Minibinder variants against an LIC12192 family protein

The target is a sporadic carbohydrate cluster protein of the LIC12192 family, from Pseudomonadota.

Target sequence: MSGFQGYVTSRPVQGFRVPQHVQNLVIRDYCQAHGMGYILSGTEYAIPGSFLMLNQMVNRLDQLDGIVLYSLFQLPEEASVRRNIYEEFLNRDKSIHFAVEALCLATRTDLQRIEDIWSVHLVMRDSPDIQDQL

Starting binder: SKKRRRELATLYLKSIGLDDDEIEEIRKMIENKDDDWDIDDPKEARLQFFKEYAKNLEPFLKELGDDDIEKAIKKLKKR

The predicted pose of the binder on its target:
């Protein structure tokens, strides 16, 4: 197995931007702390709403142990889109990690925990206008 | 209620990876308004993210209705 590829983006996450080198700093530290081989991160395109890089990495998942995103909230905001991504990992026995939150999705129990977090996050933001902007 | 709103915030921040000491630290960081991302320590970089995230959620949390607060607390305590 060949390791975990990082995932970073230049676009704002939750209303603020994080420099890519800071995102990679956290991802590399996470991989080191967990004994995970780090593969140089893919950078998501700056075009609003793009997940082309993430999808390319999922398409190459058989060549990886999994993916480490900088943050959970860099995933797509639509739950059905996230579930399709999760199924790609679960069906191939691969894992997704979220470096900032120190969370892992490797089992269906993890999926429920992660989506409960997403559900509460969205309830707290509770404005349709806010979601449309994201 | 204000007490339940604070409980929800604490439960949520713990659910996304913070411990009690870290939660107290980001509350102090928010008051200082330092948003400099010139950071070379991974722990500081991680806390800076949570400071900005918590700061951006605070207005929405203040306006969250009691029913939504209770539903959220219940969901975070569910196994």
């Amino acid at each position: 197995m060949s390791g975990f590829q990082g995932y970073v983006t230049s676009r704002p996450v939750q209303g603020f931007r994080v420099p890519q080198h800071v995102q990679n700093l956290v991802i590399r530290d996470y991989c080191q702390a967990h004994g995970m081989g780090y593969i140089l991160s893919g950078t998501e395109y700056a075009i609003p709403g793009s997940f082309l890089m993430l999808n390319q990495m999922v398409n190459r998942l058989d060549q990886l142990d999994g993916i480490v995103l900088y943050s959970l909230f860099q995933l797509p905001e639509e739950a059905s889109v996230r579930r399709n991504i999760y199924e790609e990992f679960l069906n191939r026995d691969k894992s997704i990690h979220f470096a900032v939150e120190a969370l892992c999705l490797a089992t269906r129990t993890d999926l429920q925990r992660i989506e409960d977090i997403w559900s509460v996050h969205l309830v707290m933001r509770d404005s349709p206008d806010i979601q449309d902007q994201l | 209620s204000k007490k339940r709103r604070r409980e929800l915030a604490t439960l949520y921040l713990k659910s996304i990876g913070l411990d009690d000491d870290e939660i107290e630290e980001i509350r102090k960081m928010i008051e200082n308004k330092d948003d400099d991302w010139d950071i070379d320590d991974p722990k500081e970089a991680r806390l800076q993210f949570f400071k900005e995230y918590a700061k951006n959620l605070e207005p929405f949390l203040k306006e969250l209705g009691d029913d939504d607060i209770e539903k959220a607390i219940k969901k975070l305590k569910k196994r």

All structures and binding changes here are computational predictions, not measurements.

With F49I/L61A/D68E, predicted binding is much weaker than for the starting design. The binder's Phe49 lies against target Val13, Phe16, Tyr70, Ser71 and Val100, whereas isoleucine reaches only Tyr70 and Val100. Ala61 hardly meets target Met124, and Glu68 loses target Val123. Reduced nonpolar packing is a likely cause.

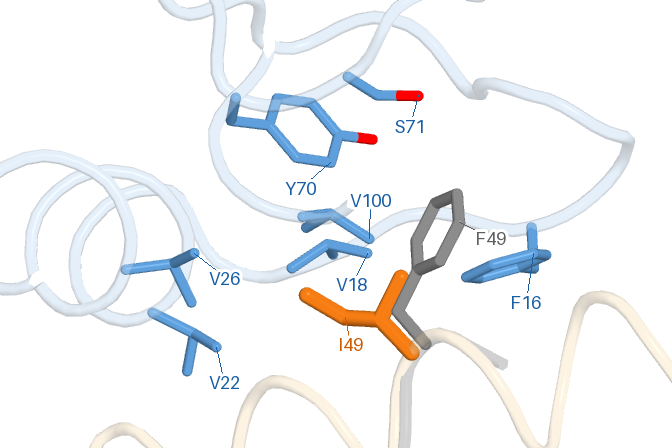
F49I near target Phe16, Tyr70 and Val100, with the old side chain gray, the new one orange and target residues blue. In every panel, a dashed line is a polar contact in that particular model; the text follows the consensus of the predictions, so the two can differ.

I16L/F49E/L64R is predicted to diminish binding sharply. Glu49 hydrogen-bonds to target Tyr70 but puts a charge among largely nonpolar groups, which is probably costly. Arg64 bonds to the target's Val123 backbone and leaves Met124, while Leu16 shifts from target Ile117 to Phe73 and Glu101.

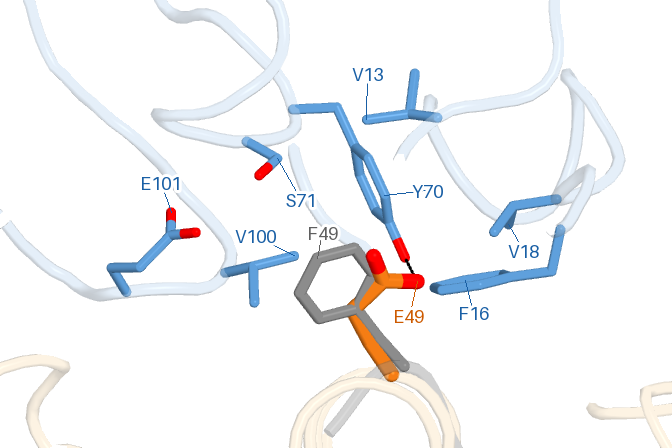
F49E near target Phe16, Tyr70 and Val100.

The predicted effect of D41I/R46A/L61W is strongly negative, and no reliable pose emerges. Alanine cannot make the binder's Arg46 hydrogen bond to the target's Val100 backbone, and tryptophan may be too bulky where Leu61 meets target Met124. The binder's Asp41 only grazes the target to begin with.

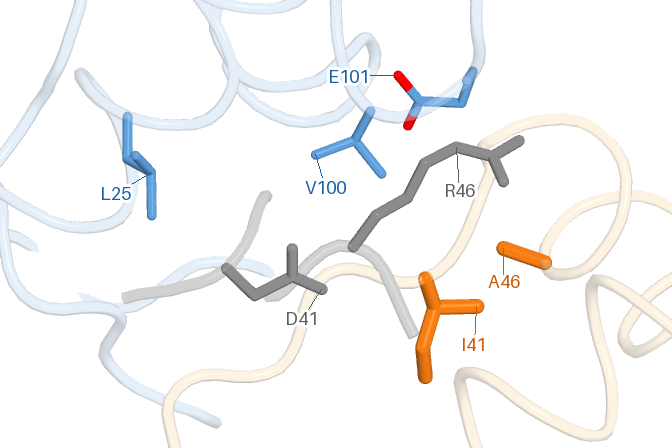
R46A and D41I near target Leu25, Val100 and Glu101, with the variant overlaid on the earlier pose.

F50L/Y53S is computed to be unfavorable. Leu50 keeps target Val100 but loses Glu101. The binder's Tyr53, in helix 3, contacts target Gln14, Phe16 and Phe73 and hydrogen-bonds to His121, while serine retains only Gln14. The smaller pair probably leaves this surface underfilled.

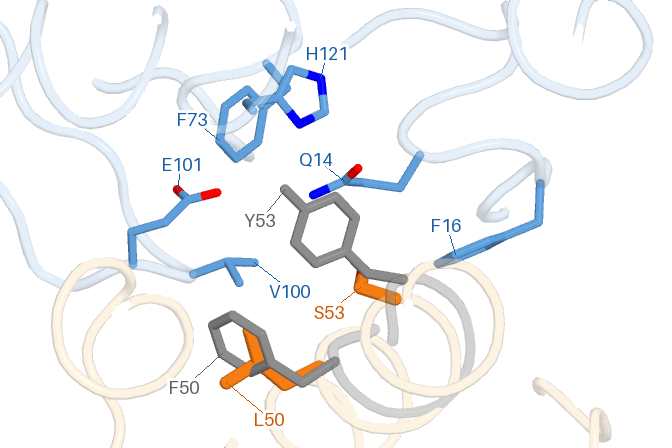
Y53S and F50L near target Gln14, Phe16, Val100 and His121.

For Y12K/D41E/E52R/N56Q, the modelled interaction gets far weaker, with no dependable pose. The binder's Tyr12 rests on target Ile117, Val120, His121 and Met124, a mostly hydrophobic helix face that should suit lysine poorly. Also at stake are Glu52's contact with target Phe16 and Asn56's hydrogen bond to the target's Gln14 backbone.

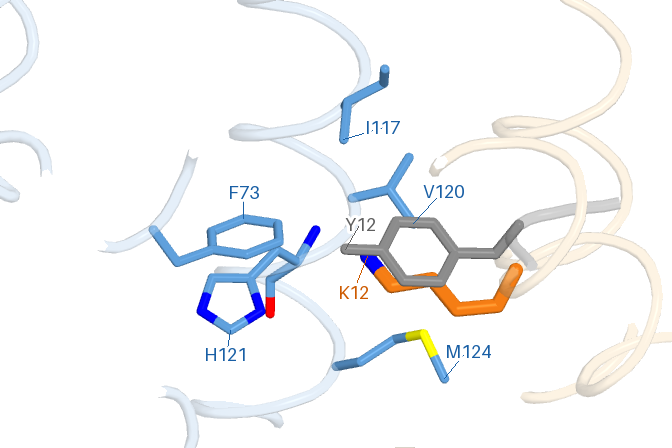
Y12K near target Ile117, Val120, His121 and Met124.

With I16L/F60Q, predicted binding is stronger, and this variant becomes the running best. Leu16 again moves onto target Phe73 and Glu101, suggesting that it was not the problem in I16L/F49E/L64R. Gln60 gives up phenylalanine's contacts with target Arg125 and Ile130, keeps Met124 and hydrogen-bonds to Gln14. Either substitution could account for the gain.

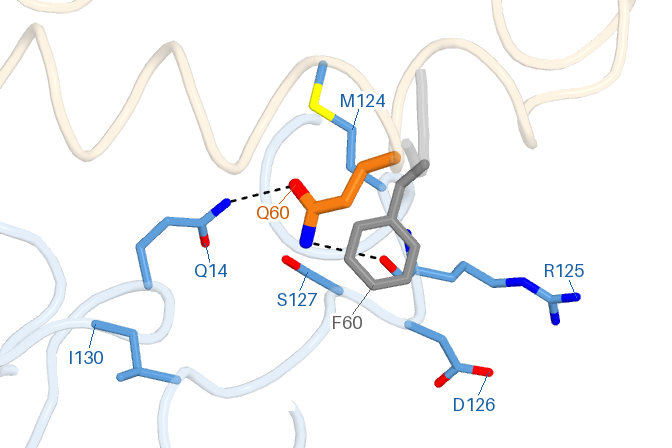
F60Q near target Gln14, Met124, Arg125 and Ile130.

L8I/D41E/L57Y/Q60M has a large negative predicted effect against the new running best. Met60 trades target Gln14 and Met124 for Ile130. Tyr57 takes over the hydrogen bond to Gln14 and adds packing on target His121 and Arg125, while Ile8 and Glu41 stay peripheral. The contacts do not explain so large a drop.

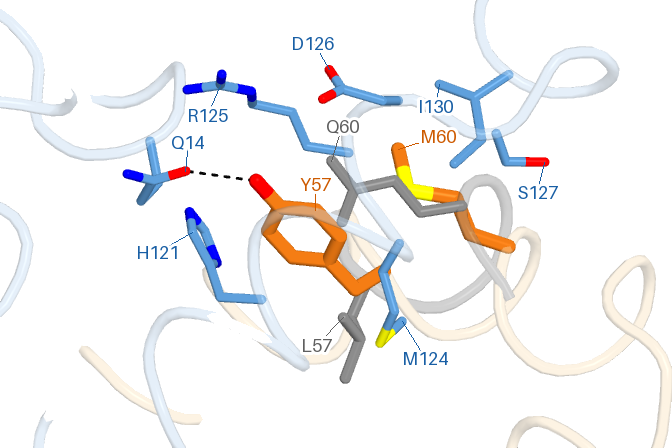
Q60M and L57Y near target Gln14, His121, Met124 and Ile130.

L16H/I39L is computed to be highly unfavorable. His16 keeps target Glu101 but loses Phe73, whose ring probably prefers a nonpolar neighbor. Binder position 39 only brushes target Val22 and Leu25 with either residue, so suspicion falls mainly on the histidine.

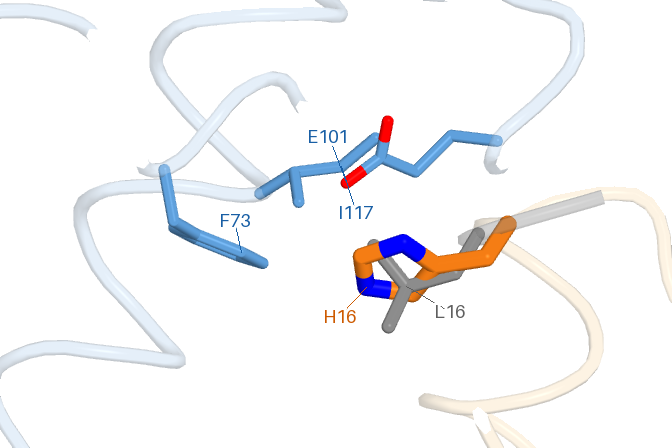
L16H near target Phe73, Glu101 and Ile117.

G17S/E52L/Y53L/K78R is predicted to boost binding, and all four substitutions carry forward. Ser17, in a binder loop, hydrogen-bonds to the target backbone at Glu101 and Ala102, and Arg78 forms a salt bridge with target Asp116. Leu52 offers target Phe16 a hydrophobic partner in place of an acid. Leu53 keeps target Gln14 and Phe16, and the binder's Tyr12 now bonds to target His121 instead, so tyrosine appears dispensable at position 53.

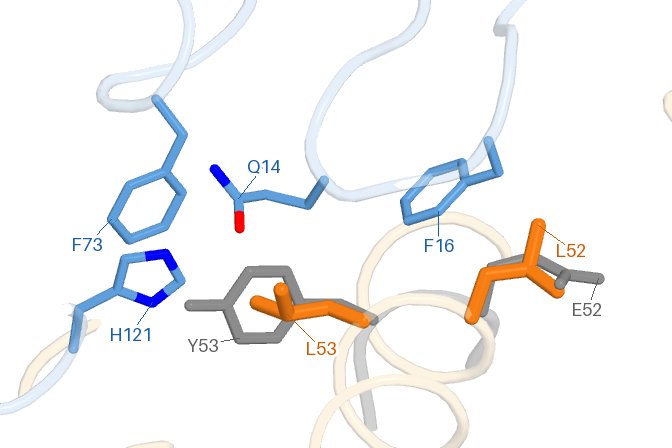
Y53L and E52L near target Gln14, Phe16, Phe73 and His121.

The modelled interaction gets much weaker with A45Y/F50W/Q60R/L64F. Tyr45 gains packing on target Val22 and Leu25, Phe64 adds target Met124, and Trp50 keeps the same partners. Arg60 bonds to the target's Arg125 backbone but loses Met124 and Ser127. The binder's Trp37 and Phe49 both lose target Phe16, so the added bulk may disturb the fit.

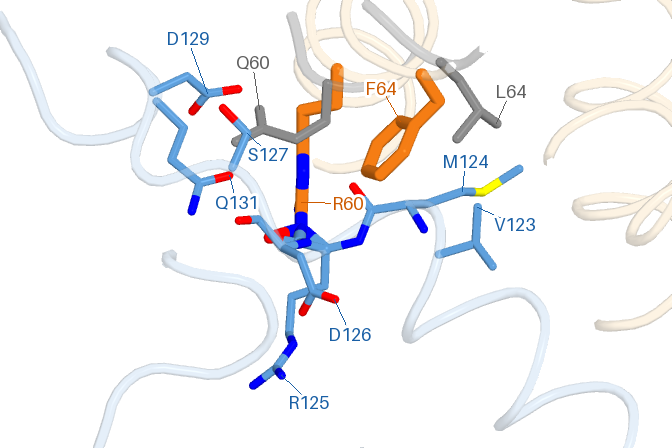
Q60R and L64F near target Val123, Met124 and Arg125.

For E22D/W37F/N56Q/L57V, the predicted effect is negative. The binder's Trp37 covers a target stretch comprising Phe16, Val18, Pro19 and Val22, and hydrogen-bonds to the Arg17 backbone. Phenylalanine, smaller and without a ring NH, loses Phe16 and that bond. Val57 exchanges target His121 and Arg125 for Met124, Gln56 keeps the bond to target Gln14, and Asp22 makes no lasting contact.

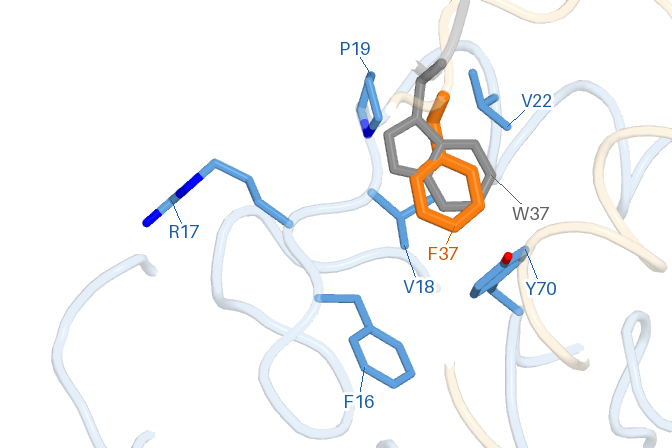
W37F near target Phe16, Arg17, Val18, Pro19 and Val22.

L8V/W37D/P42M/L64M makes predicted binding far weaker and leaves the pose uncertain. Aspartate replaces the binder's Trp37 with a small charged group facing a nonpolar patch, a plausible cause. The variant also alters Pro42, which meets target Leu25 and Asp29, and the leucines touching target Met124 and Val123.

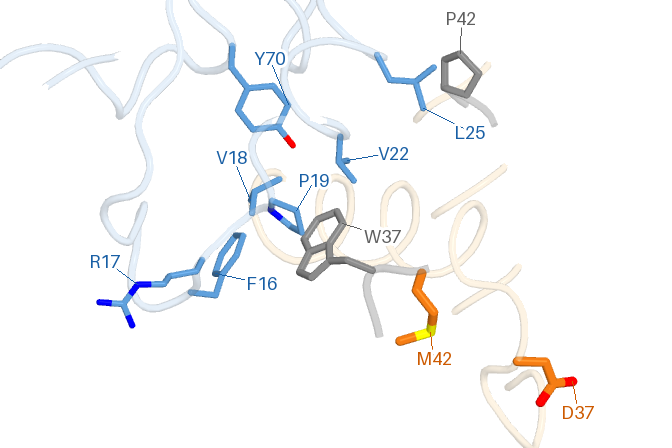
W37D and P42M near target Phe16, Val18, Val22 and Leu25, with the variant overlaid on the earlier pose.

R46M/Q60W is predicted to diminish binding greatly. Met46 cannot hydrogen-bond to the target's Val100 backbone and scarcely reaches that residue. Trp60 lies against target His121, Met124 and Arg125. The binder's Ser17 and Trp37 also each lose a hydrogen bond to the target backbone.

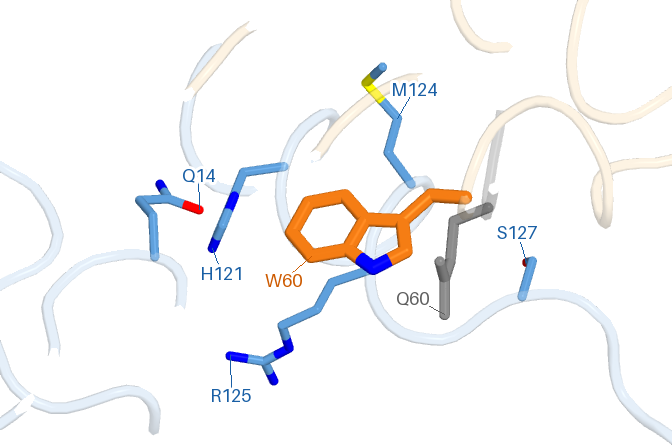
Q60W near target His121, Met124 and Arg125.

Y12Q/N56V/Q60W is computed to be unfavorable. Gln12 keeps target Met124 but loses His121, and Val56 swaps the bond to the target's Gln14 backbone for contact with Phe16. Trp60 meets target Met124, Arg125 and Asp126. The milder loss than with R46M/Q60W hints that the binder's Arg46 matters, though the other substitutions differ.

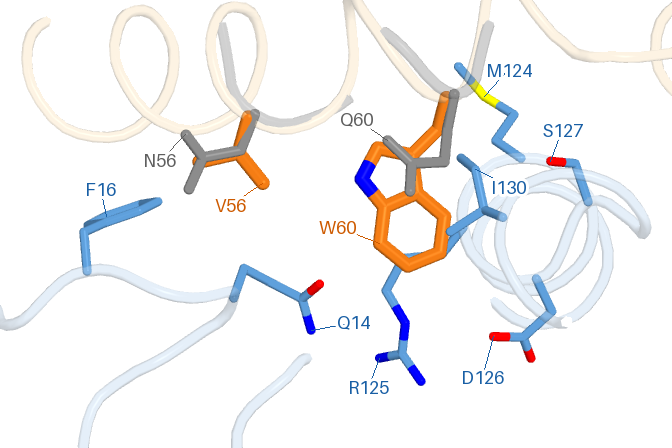
Q60W and N56V near target Gln14, Phe16, Met124 and Arg125.

The modelled interaction gets stronger with Y12F/L52F/R79L, which becomes the running best. Phe12 gives up the hydrogen bond to target His121 but packs against Val120, His121 and Met124, suggesting that the ring matters more than the hydroxyl. Phe52 stays on target Phe16. Leu79 rests against target Arg113 and Asp116, where arginine made no stable contact.

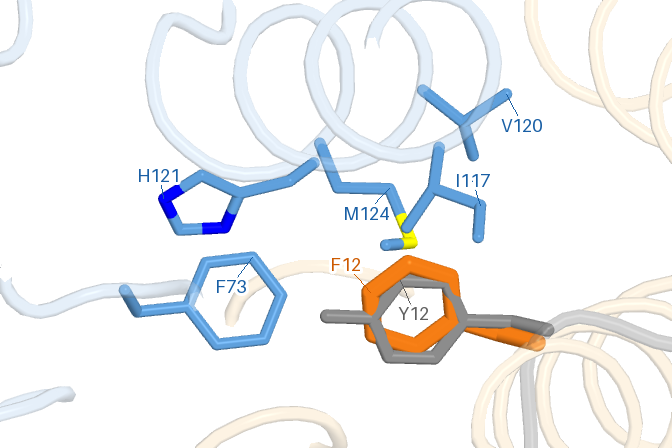
Y12F near target Val120, His121 and Met124.

With W37K/L57Y/L79F, predicted binding is weaker. Lys37 abandons tryptophan's whole target patch, and Phe79 only skims target Thr109 and Arg113. Tyr57 adds a hydrogen bond to target His121, which apparently does not compensate.

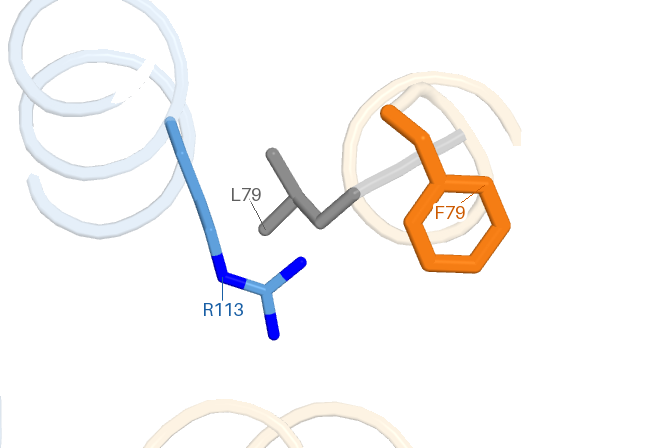
L79F near target Arg113, with the old binder overlaid on the new pose.

The best design overall carries Y12F/I16L/G17S/E52F/Y53L/F60Q/K78R/R79L. Its predicted binding is much stronger than that of the start, and its interface is modelled with confidence.

Final binder: SKKRRRELATLFLKSLSLDDDEIEEIRKMIENKDDDWDIDDPKEARLQFFKFLAKNLEPQLKELGDDDIEKAIKKLKRL

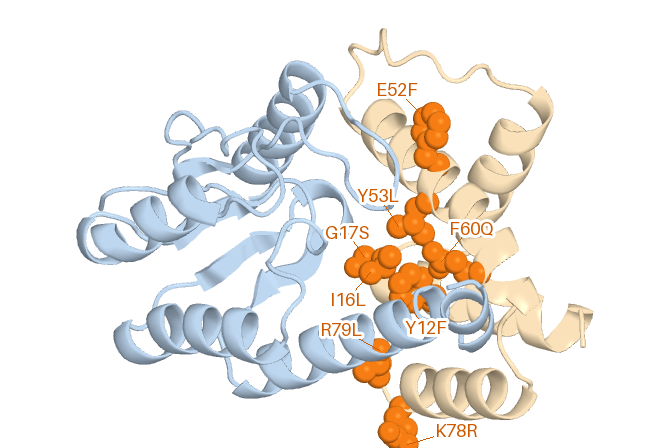
The final complex, with the target pale blue, the binder pale orange and side chains that differ from the start as orange spheres.

The predictions favor a mostly hydrophobic interface, although no substitution was tested alone. On the binder, they favor Trp37 over target Phe16, Val18, Pro19 and Val22, Phe49 against target Phe16, Tyr70 and Val100, and Phe50 beside Val100. Target Phe16 also suits leucine or phenylalanine at binder position 52. The target helix bearing Val120 to Met124 suits an aromatic ring at binder position 12 and leucines at 57, 61 and 64, while the binder's Leu16 covers target Phe73 and Leu79 meets target Arg113 and Asp116.

The favored polar residues are the binder's Ser17, Arg46 and Asn56, which bond to the target backbone at Glu101, Val100 and Gln14, respectively, along with glutamine at binder position 60. The predictions argue against charges at binder positions 12, 37 and 49, against replacing Arg46, and against larger aromatic residues at 57, 60, 61 and 64, even where these add contacts.